# A helical minibinder for a DinB superfamily protein

A phenylalanine ends the chain of this target, a DinB superfamily protein from a Chloroflexota bacterium, placing an aromatic ring on a loop beside a largely helical binding site.

Target sequence: MSMSLLQFFIEQFQRLHADFDAVVEGLTPEQLHWRPSQGTNHIAFVIWHYARTEDNIVQFVLQRAPTVWMDEGWDKRLGLDSKTQGTSMTDEDAAALYLGSVQGFLPYMQKVWRHTEAYLSTLSDADLERLTLIRPQGERTVETILTENMLTHGFSHLGEIWVLRSLQQLQGAPF

Starting binder, 78 residues: SYLDLLLRRFRSSSGAPRDDPEFAAIFQRIYERAKRIRNPERLVNIFQAMGGALALYRAGNPEYRRRARELARRAERI

Backbone model:
């Protein structure tokens, strides 16, 4: 039995989400906000940026719905700016982002994961071919958005996090 | 076809500096090999390793650039 493209996406997003949860498990706020040098992101920025990106794409771009971030007031709960998600952020602003603890942020992340997986379960293979407008790239199929704007983007950021963990002598990249 | 989209993401996001031909050559070899990989688990591990290598490279100092090349060489063995 060959796997459908939609089943492939569901499995890959489940993997991505589990990996994001795993890479932050047990990190202290100091480890979460540690940077090796100017011009680098800390783990807190990377998880915040990716979770906000997935939230915006799945809710606003693909469904015309409010993001989890705004609908549940996560900006206020975490004391963070309501509008940015890190794209084109200056090094100074990225370095200054303070996310708090993993315990405080993880529930937002996991809510985003649950909403994404629920959305994917409603799709048909035909839905993957639908064109949708996404900035700055323009019109893209849902398939391309799931692949390029989300899966490859997310896995690349996991690689960044594994490097940041390794530079702090934390275990243990799967590569 | 969507594996082709994933592989194009590697190419477009790499931005490997032209002044580091060793890093660029390693990346290109990995990219060409990844086109033939059908196992999603291996592709995901390659994406993660290359994302980490690029992040180290863009940190901008010589020690991290050496580590970026080491990580990229390890990714060739995935």
């Amino acid at each position: 039995m060959s796997m459908s493209l939609l089943q492939f996406f569901i499995e890959q997003f489940q993997r991505l989400h589990a990996d994001f949860d795993a890479v932050v498990e047990g990190l202290t706020p100091e480890q979460l906000h540690w940077r090796p040098s100017q011009g680098t992101n800390h783990i807190a920025f990377v998880i915040w940026h990716y979770a906000r990106t997935e939230d915006n794409i799945v809710q606003f771009v693909l469904q015309r719905a409010p993001t989890v971030w705004m609908d549940e007031g996560w900006d206020k709960r975490l004391g963070l700016d309501s509008k940015t998600q890190g794209t084109s952020m200056t090094d100074e602003d990225a370095a200054a982002l303070y996310l708090g603890s993993v315990q405080g942020f993880l529930p937002y992340m996991q809510k985003v994961w649950r909403h994404t997986e629920a959305y994917l379960s409603t799709l048909s293979d035909a839905d993957l071919e639908r064109l949708t407008l996404i900035r700055p790239q323009g019109e893209r199929t849902v398939e391309t958005i799931l692949t390029e704007n989300m899966l490859t983007h997310g896995f690349s950021h996991l690689g960044e996090i594994w490097v940041l963990r390794s530079l702090q002598q934390l275990q243990g990249a799967p590569f | 076809s969507y594996l082709d989209l994933l592989l194009r993401r590697f190419r477009s996001s790499s931005g490997a500096p032209r002044d580091d031909p060793e890093f660029a050559a390693i990346f290109q070899r990995i990219y060409e090999r990844a086109k033939r990989i059908r196992n999603p688990e291996r592709l995901v591990n390659i994406f993660q390793a290359m994302g980490g290598a690029l992040a180290l490279y863009r940190a901008g100092n010589p020690e991290y650039r050496r580590r970026a090349r080491e990580l990229a060489r390890r990714a060739e063995r995935i």

The binder's helix 3 lies against target Phe155 and the terminal Phe175, helix 1 meets target Phe8 and Thr152, and helix 4 reaches target Pro36 and Phe175. All structures and binding changes described here are computational predictions, and none has been confirmed by measurement.

## 1. Asn45 and Gln48

Helix 3 receives glutamine in place of Asn45, which hydrogen-bonds to target Arg15, and lysine in place of Gln48, which hydrogen-bonds to target Trp162 and touches Phe155, Leu158 and Phe175. The pair is computed to be neutral, and the starting design stays. Gln45 makes little contact, while Lys48 keeps the nonpolar neighbors and pairs with target Asp19. That salt bridge may offset the lost hydrogen bonds.

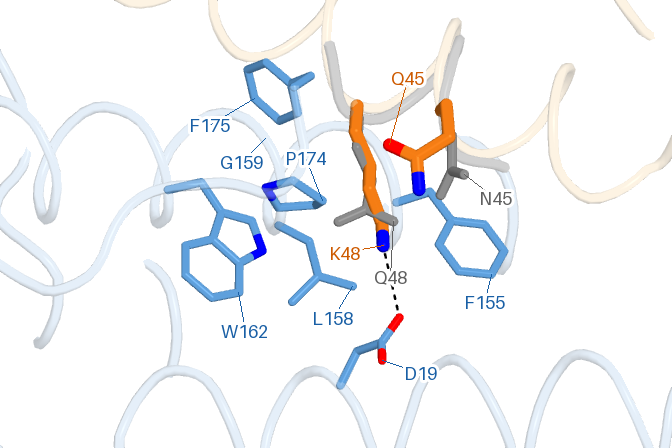
Lysine in place of Gln48 and glutamine in place of Asn45, with old side chains gray, new ones orange, and target residues including Asp19 and Trp162 blue. Here and below, any dashes link polar atoms that lie close in one sampled model; the description keeps to bonds found in a majority of the models.

## 2. Glu41 and Leu71

This round puts isoleucine in place of Glu41, the helix 3 salt-bridge partner of target Arg15, and proline in place of Leu71, which meets target Phe175 from helix 4. The mutations are predicted to impair binding and are dropped. The variant cannot be placed reliably on the target. Either the lost charge or proline's disruption of a helix could be responsible.

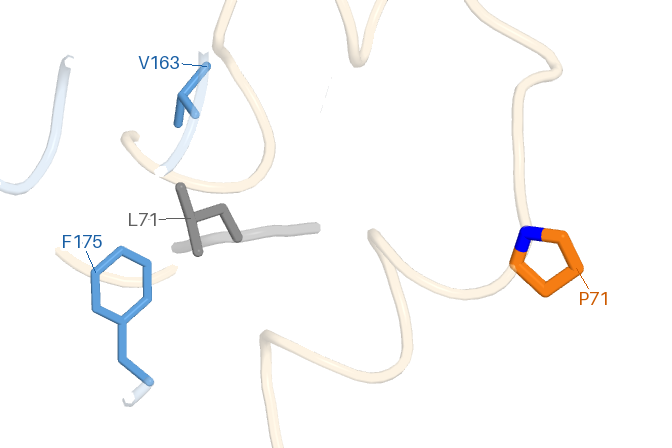
Proline in place of Leu71, overlaid on the earlier design's pose, with target Val163 and Phe175.

## 3. Leu5 and Val44

The binder takes valine in place of Leu5, which touches target Thr147 from helix 1, and isoleucine in place of Val44, which touches target Arg15 and Phe155 from helix 3. Affinity is expected to stay about the same, so the pair is not kept. Val5 adds target Phe9, and Ile44 retains the old partners. Their separate effects cannot be read from this comparison.

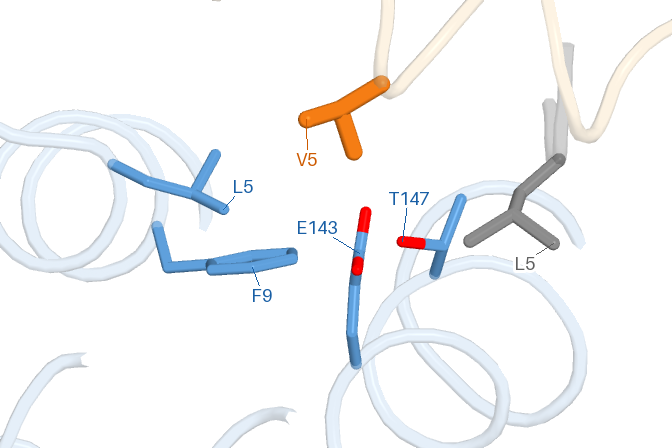
Valine in place of binder Leu5, with the old binder overlaid on the new pose, beside target Phe9 and Thr147.

## 4. Ala59

The mutation is serine in place of Ala59, a helix 3 residue that grazes target Ser37, Gln38 and Thr40. It is computed to be favorable and enters the best design so far. Ser59 also brushes target Gly39, while binder Asn45 takes over from Ala49 against target Phe175. A hydroxyl may suit this polar loop, though such light contacts explain little.

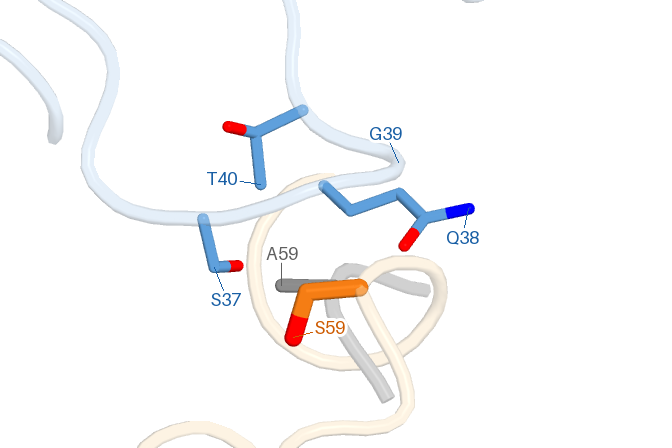
Serine in place of Ala59, beside target Ser37, Gln38, Gly39 and Thr40.

## 5. Tyr2

Helix 1 receives phenylalanine in place of Tyr2, whose ring rests on target Leu5, Phe8 and Phe9. Predicted binding hardly changes, and tyrosine stays. Phe2 exchanges target Leu5 for Thr147 and Leu151, and binder Gln48 loses target Leu158. The hydroxyl, which makes no hydrogen bond to the target in this design, appears dispensable here.

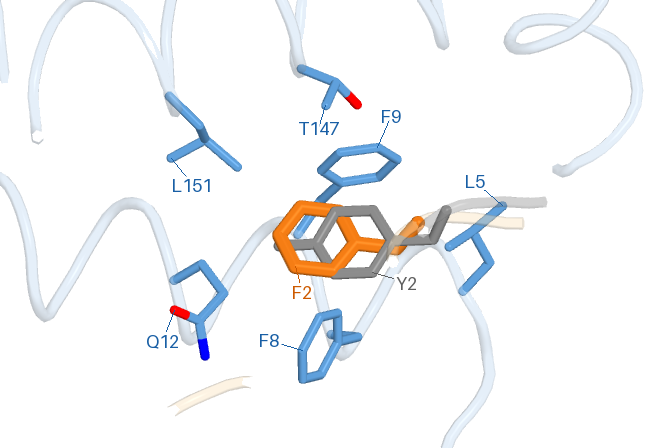
Phenylalanine in place of Tyr2, with target Phe8, Phe9, Thr147 and Leu151.

## 6. Tyr2

Tryptophan in place of Tyr2 presents a larger ring to the same target residues, Leu5, Phe8 and Phe9. This is expected to reduce affinity and is set aside. Trp2 holds target Leu5 and Phe8 but loses Phe9, suggesting that the bulky indole fits this patch less well.

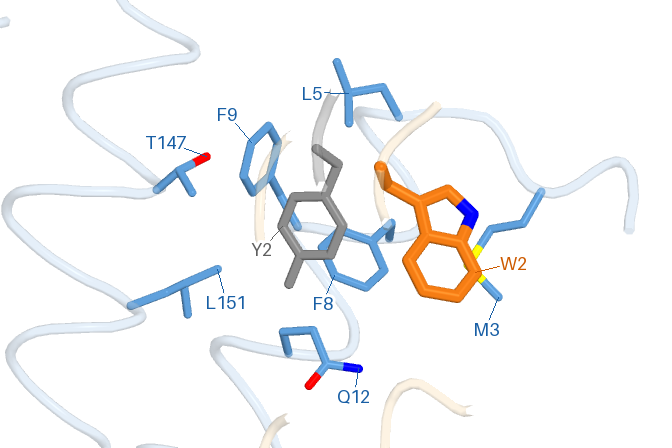
Tryptophan in place of Tyr2, with target Leu5, Phe8 and Phe9.

## 7. Val44

Isoleucine in place of Val44, which contacts target Arg15 and Phe155, is now tried alone. It is predicted to improve binding greatly and is carried forward. Ile44 lies against target Gln12 and Phe155, while binder Tyr2 gains target Met3 and binder Tyr64 gains target Ser37. The extra carbon probably fills space while preserving the branched shape. In round 3, the accompanying Val5 or the absence of Ser59 may have masked this benefit.

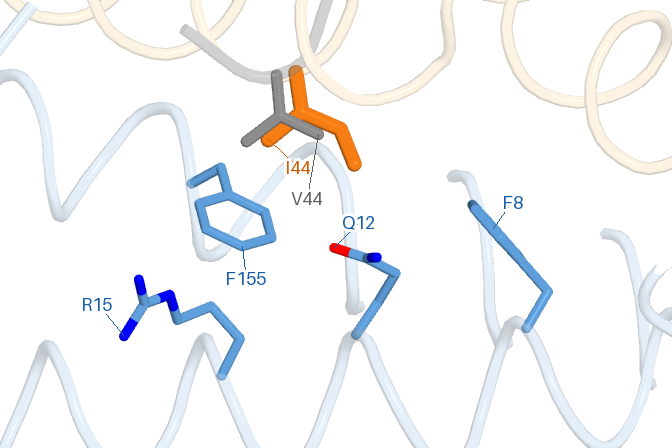
Isoleucine in place of Val44, with target Phe8, Gln12, Arg15 and Phe155.

## 8. Tyr2 and Gln48

This round combines histidine in place of Tyr2, now touching target Met3 and Phe8, with methionine in place of Gln48, which contacts target Phe155 and Phe175 and hydrogen-bonds to Trp162. Together they are expected to enhance affinity, and both are kept.

His2 hydrogen-bonds to the backbone of target Met3 and Leu5, and binder Leu3 and Leu6 gain contacts, although some others are lost. Met48 gives up the hydrogen bond but adds target Leu158 and Gly159. Backbone anchoring and a flexible nonpolar chain are both plausible contributors, and neither can take sole credit.

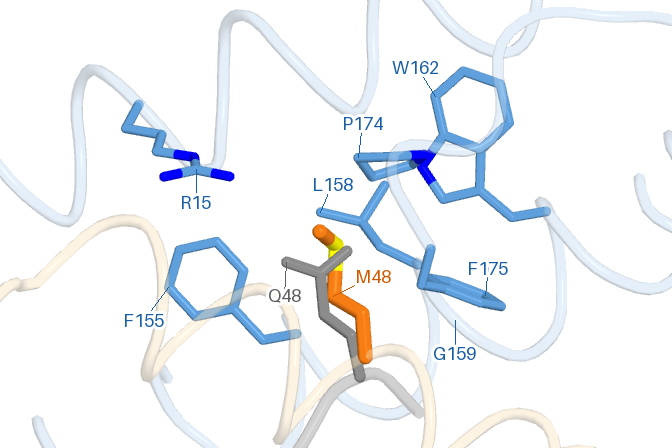
Methionine in place of Gln48, with target Phe155, Leu158, Gly159, Trp162 and Phe175.

## 9. His2

Next comes phenylalanine in place of His2, which bonds to the target backbone and touches Ser4, Leu5 and Phe8 there. The mutation is computed to be strongly unfavorable, so histidine remains. Phe2 meets target Phe8, Phe9 and Thr147, and contacts rearrange along helix 1. Loss of the backbone hydrogen bonds is the likely cause; the tyrosine replaced in round 5 had none to lose.

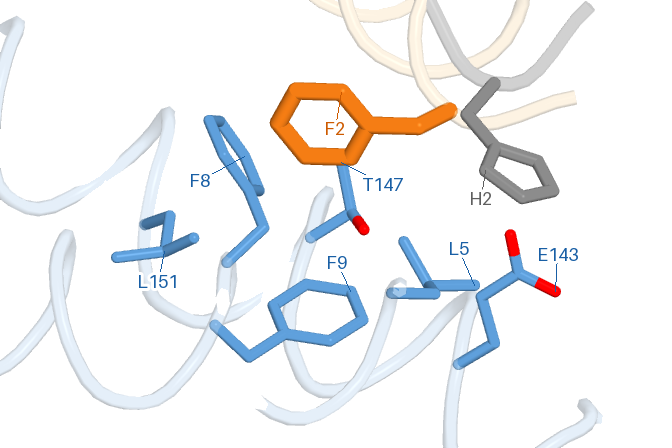
Phenylalanine in place of His2, with the old binder overlaid on the new pose, beside target Leu5, Phe8, Phe9 and Thr147.

## 10. Arg74

Helix 4 takes lysine in place of Arg74, which hydrogen-bonds to the backbone of target Phe175. No appreciable change in affinity is expected, and arginine is retained. Lys74 makes the same bond and also rests against that residue, so either long, positive side chain seems to serve at the target's terminus.

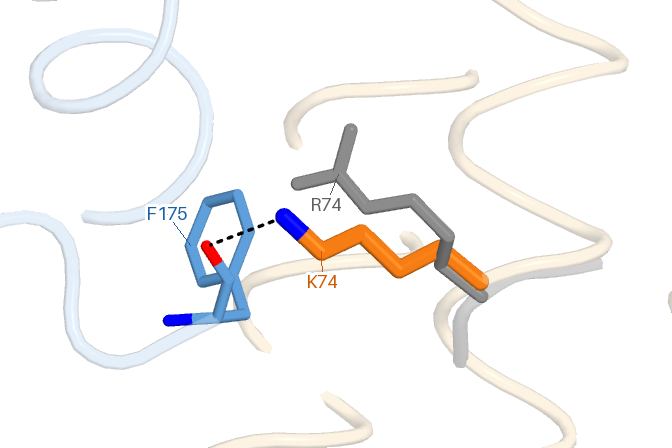
Lysine in place of Arg74, beside target Phe175.

## 11. Pro40 and Tyr64

The mutations are isoleucine in place of Pro40, a helix 3 residue without a consistent target partner, and leucine in place of Tyr64, which touches target Pro36 and Thr40 from helix 4. The pair is predicted to improve binding and joins the best design so far.

Ile40 reaches target Phe8 and Gln12, Leu64 keeps target Pro36, and binder Arg67 gains target Leu167. Binder His2 loses its bond to target Leu5. Added nonpolar contact may explain the gain, but the two mutations' shares are unresolved.

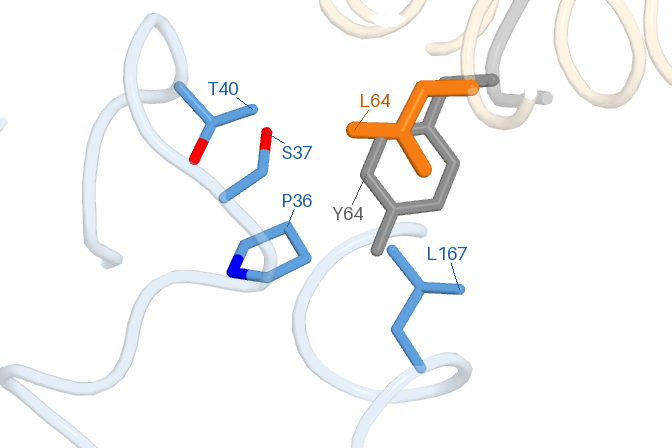
Leucine in place of Tyr64, with target Pro36, Ser37, Thr40 and Leu167.

## 12. Met48

Phenylalanine in place of Met48 alters the residue nestled among target Phe155, Leu158, Gly159, Pro174 and Phe175. The computed effect is unfavorable, and methionine stays. Phe48 keeps all these neighbors and adds target Trp162, but binder Arg9 loses its salt bridge to target Glu143 and its hydrogen bond to Thr144. The rigid ring may shift the binder at the expense of helix 1.

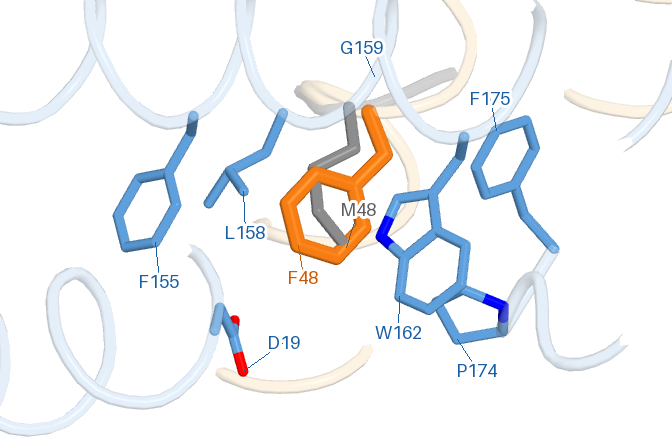
Phenylalanine in place of Met48, with target Phe155, Leu158, Trp162 and Phe175.

## 13. His2 and Met48

The binder receives leucine in place of His2, which bonds to the backbone of target Met3, and arginine in place of Met48, in the pocket around target Phe155. This combination is expected to reduce affinity sharply and is discarded. The Leu2 side chain cannot hydrogen-bond. Arg48 pairs with target Asp19 but approaches the like-charged Arg15 and loses Leu158, Gly159 and Pro174. Both mutations may contribute.

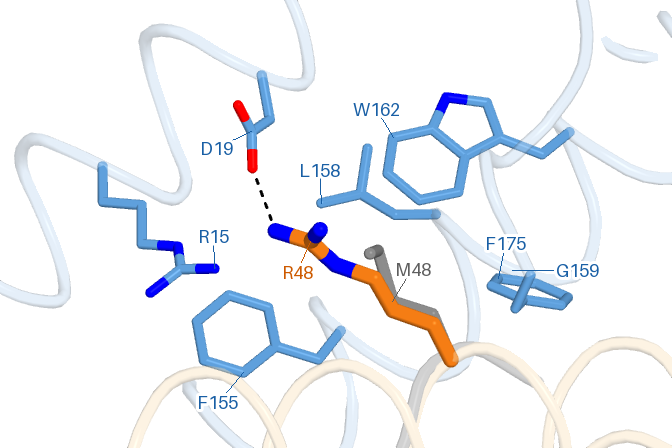
Arginine in place of Met48, with target Arg15, Asp19, Phe155 and Phe175.

## 14. His2 and Met48

Tyrosine in place of His2 and glutamine in place of Met48 restore the original residues at the target's Met3 backbone and Phe155 pocket. The result is computed to be about neutral, so His2 and Met48 stay.

Tyr2 now hydrogen-bonds to the backbone of target Met3 and Leu5, and Gln48 regains target Trp162. These bonds may compensate for what is removed, which suggests that the advantage seen in round 8 depends on the surrounding design.

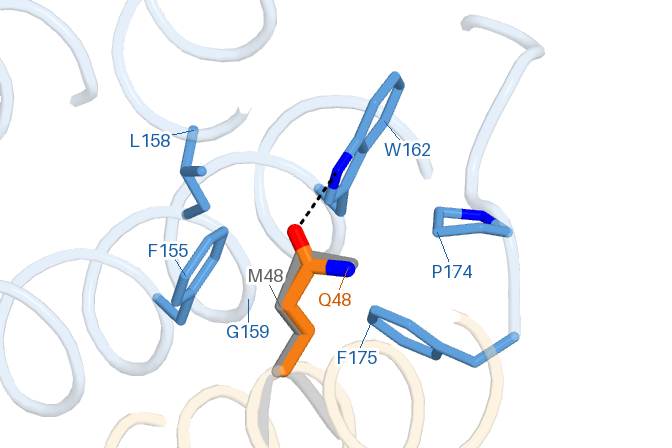
Glutamine in place of Met48, with target Phe155, Leu158, Trp162 and Phe175.

## 15. Ile40

Helix 3 takes lysine in place of Ile40, which lies against target Phe8 and Gln12. Binding is predicted to be essentially unchanged, and isoleucine is kept. Lys40 leaves target Phe8 but forms a salt bridge with Glu11, apparently an even trade of nonpolar contact for charge pairing.

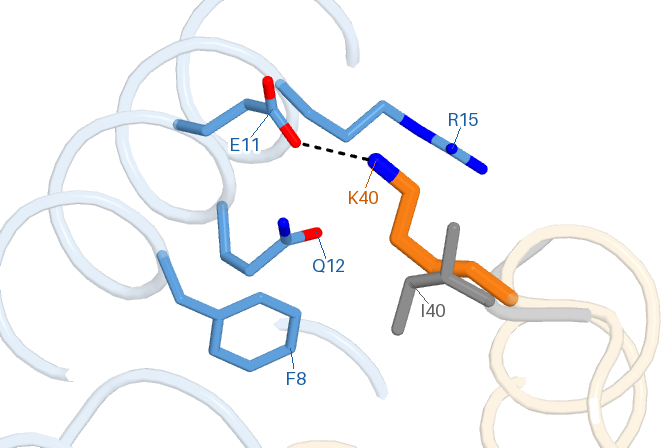
Lysine in place of Ile40, with target Phe8, Glu11 and Gln12.

## 16. Leu71

This round puts methionine in place of Leu71, the helix 4 neighbor of target Phe175. With expected affinity much the same, leucine remains. Met71 touches target Val163 instead, and one hydrophobic contact seems to substitute for the other.

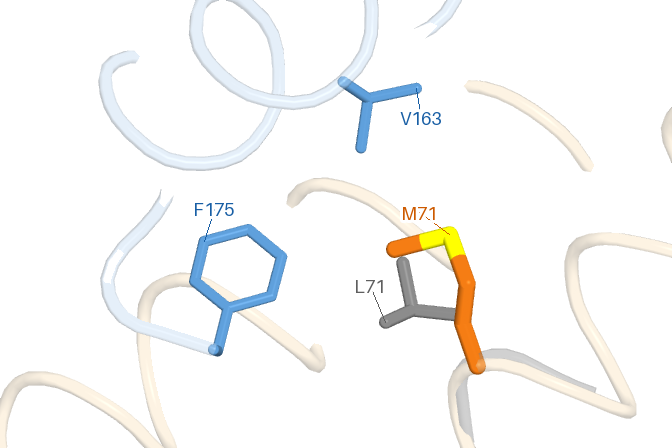
Methionine in place of Leu71, with target Val163 and Phe175.

## 17. Ser13

Alanine in place of Ser13 removes a hydroxyl where helix 1 meets target Glu148. The mutation is computed to be neutral and is not adopted. Ala13 only skims target Glu148 and Thr152, and binder Leu6 loses the latter. The serine probably contributes little.

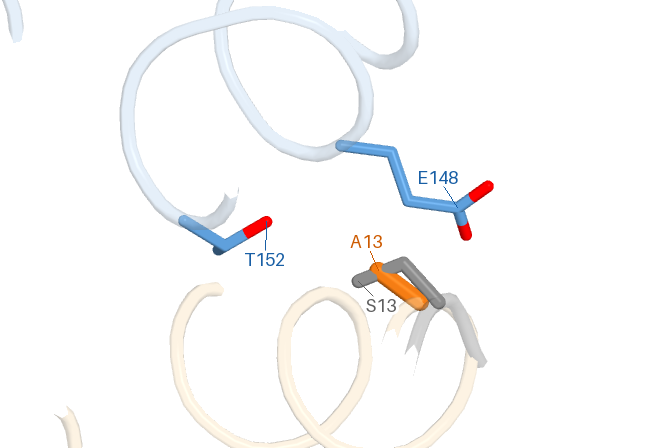
Alanine in place of Ser13, with target Glu148 and Thr152.

## 18. Leu6

Helix 1 receives methionine in place of Leu6, which contacts target Phe8, Thr147, Leu151 and Thr152. Little change in binding is predicted, and leucine stays. Met6 keeps all but target Thr147, to which binder Arg9 now hydrogen-bonds. The patch appears to accept either nonpolar chain.

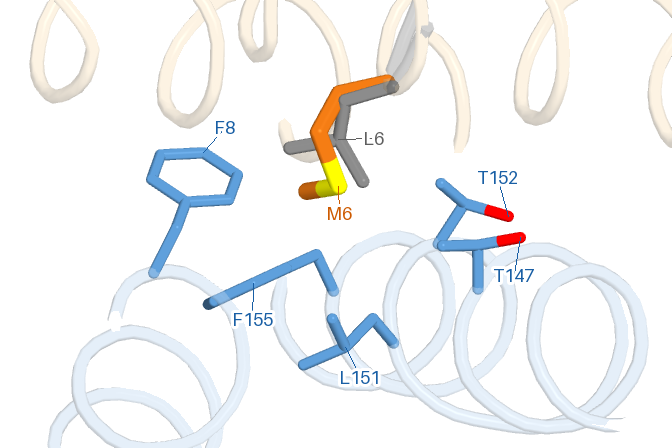
Methionine in place of Leu6, with target Phe8, Thr147, Leu151 and Thr152.

## The resulting design

The best design overall is that of round 11: SHLDLLLRRFRSSSGAPRDDPEFAAIFQRIYERAKRIRNIERLINIFMAMGGALALYRSGNPELRRRARELARRAERI

It carries His2, Ile40, Ile44, Met48, Ser59 and Leu64. Together these mutations are predicted to improve binding greatly over the start, and the interface is modelled with confidence.

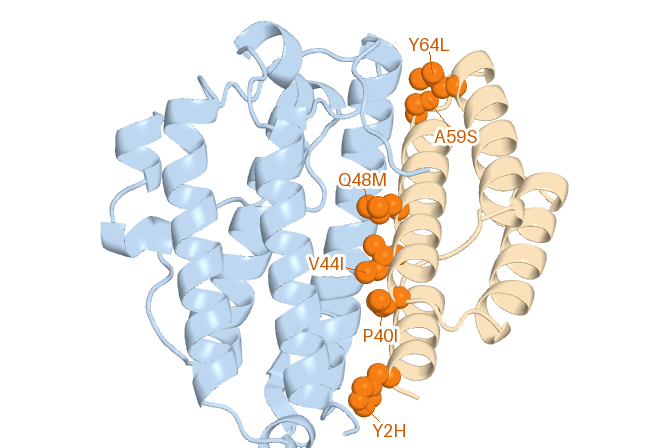
The final complex, with the target pale blue, the binder pale orange, and side chains that differ from the start as orange spheres.

## What the target asks of a binder

The predictions favor medium-sized nonpolar side chains on helix 3. The clearest case is isoleucine at binder position 44, against target Phe155. Position 48 suits a flexible, uncharged chain between target Phe155 and Phe175: methionine, or glutamine when paired with Tyr2. Binder Ile40 and Leu64 are favored jointly, though lysine also serves at 40, and serine is preferred to alanine at 59.

On helix 1, the predictions favor a ring at position 2 that can hydrogen-bond to the backbone of target Met3, with leucine or methionine at 6. Salt bridges from binder Arg9 to target Glu143 and from binder Glu41 to target Arg15 accompany this packing, although neither residue was mutated alone.

The choices to avoid are tryptophan at 2, phenylalanine in place of a hydrogen-bonded His2, and phenylalanine at 48. Leu2 with Arg48, and Ile41 with Pro71, are disfavored as pairs. Where a mutated residue trades existing contacts for a new salt bridge, no gain in affinity is predicted.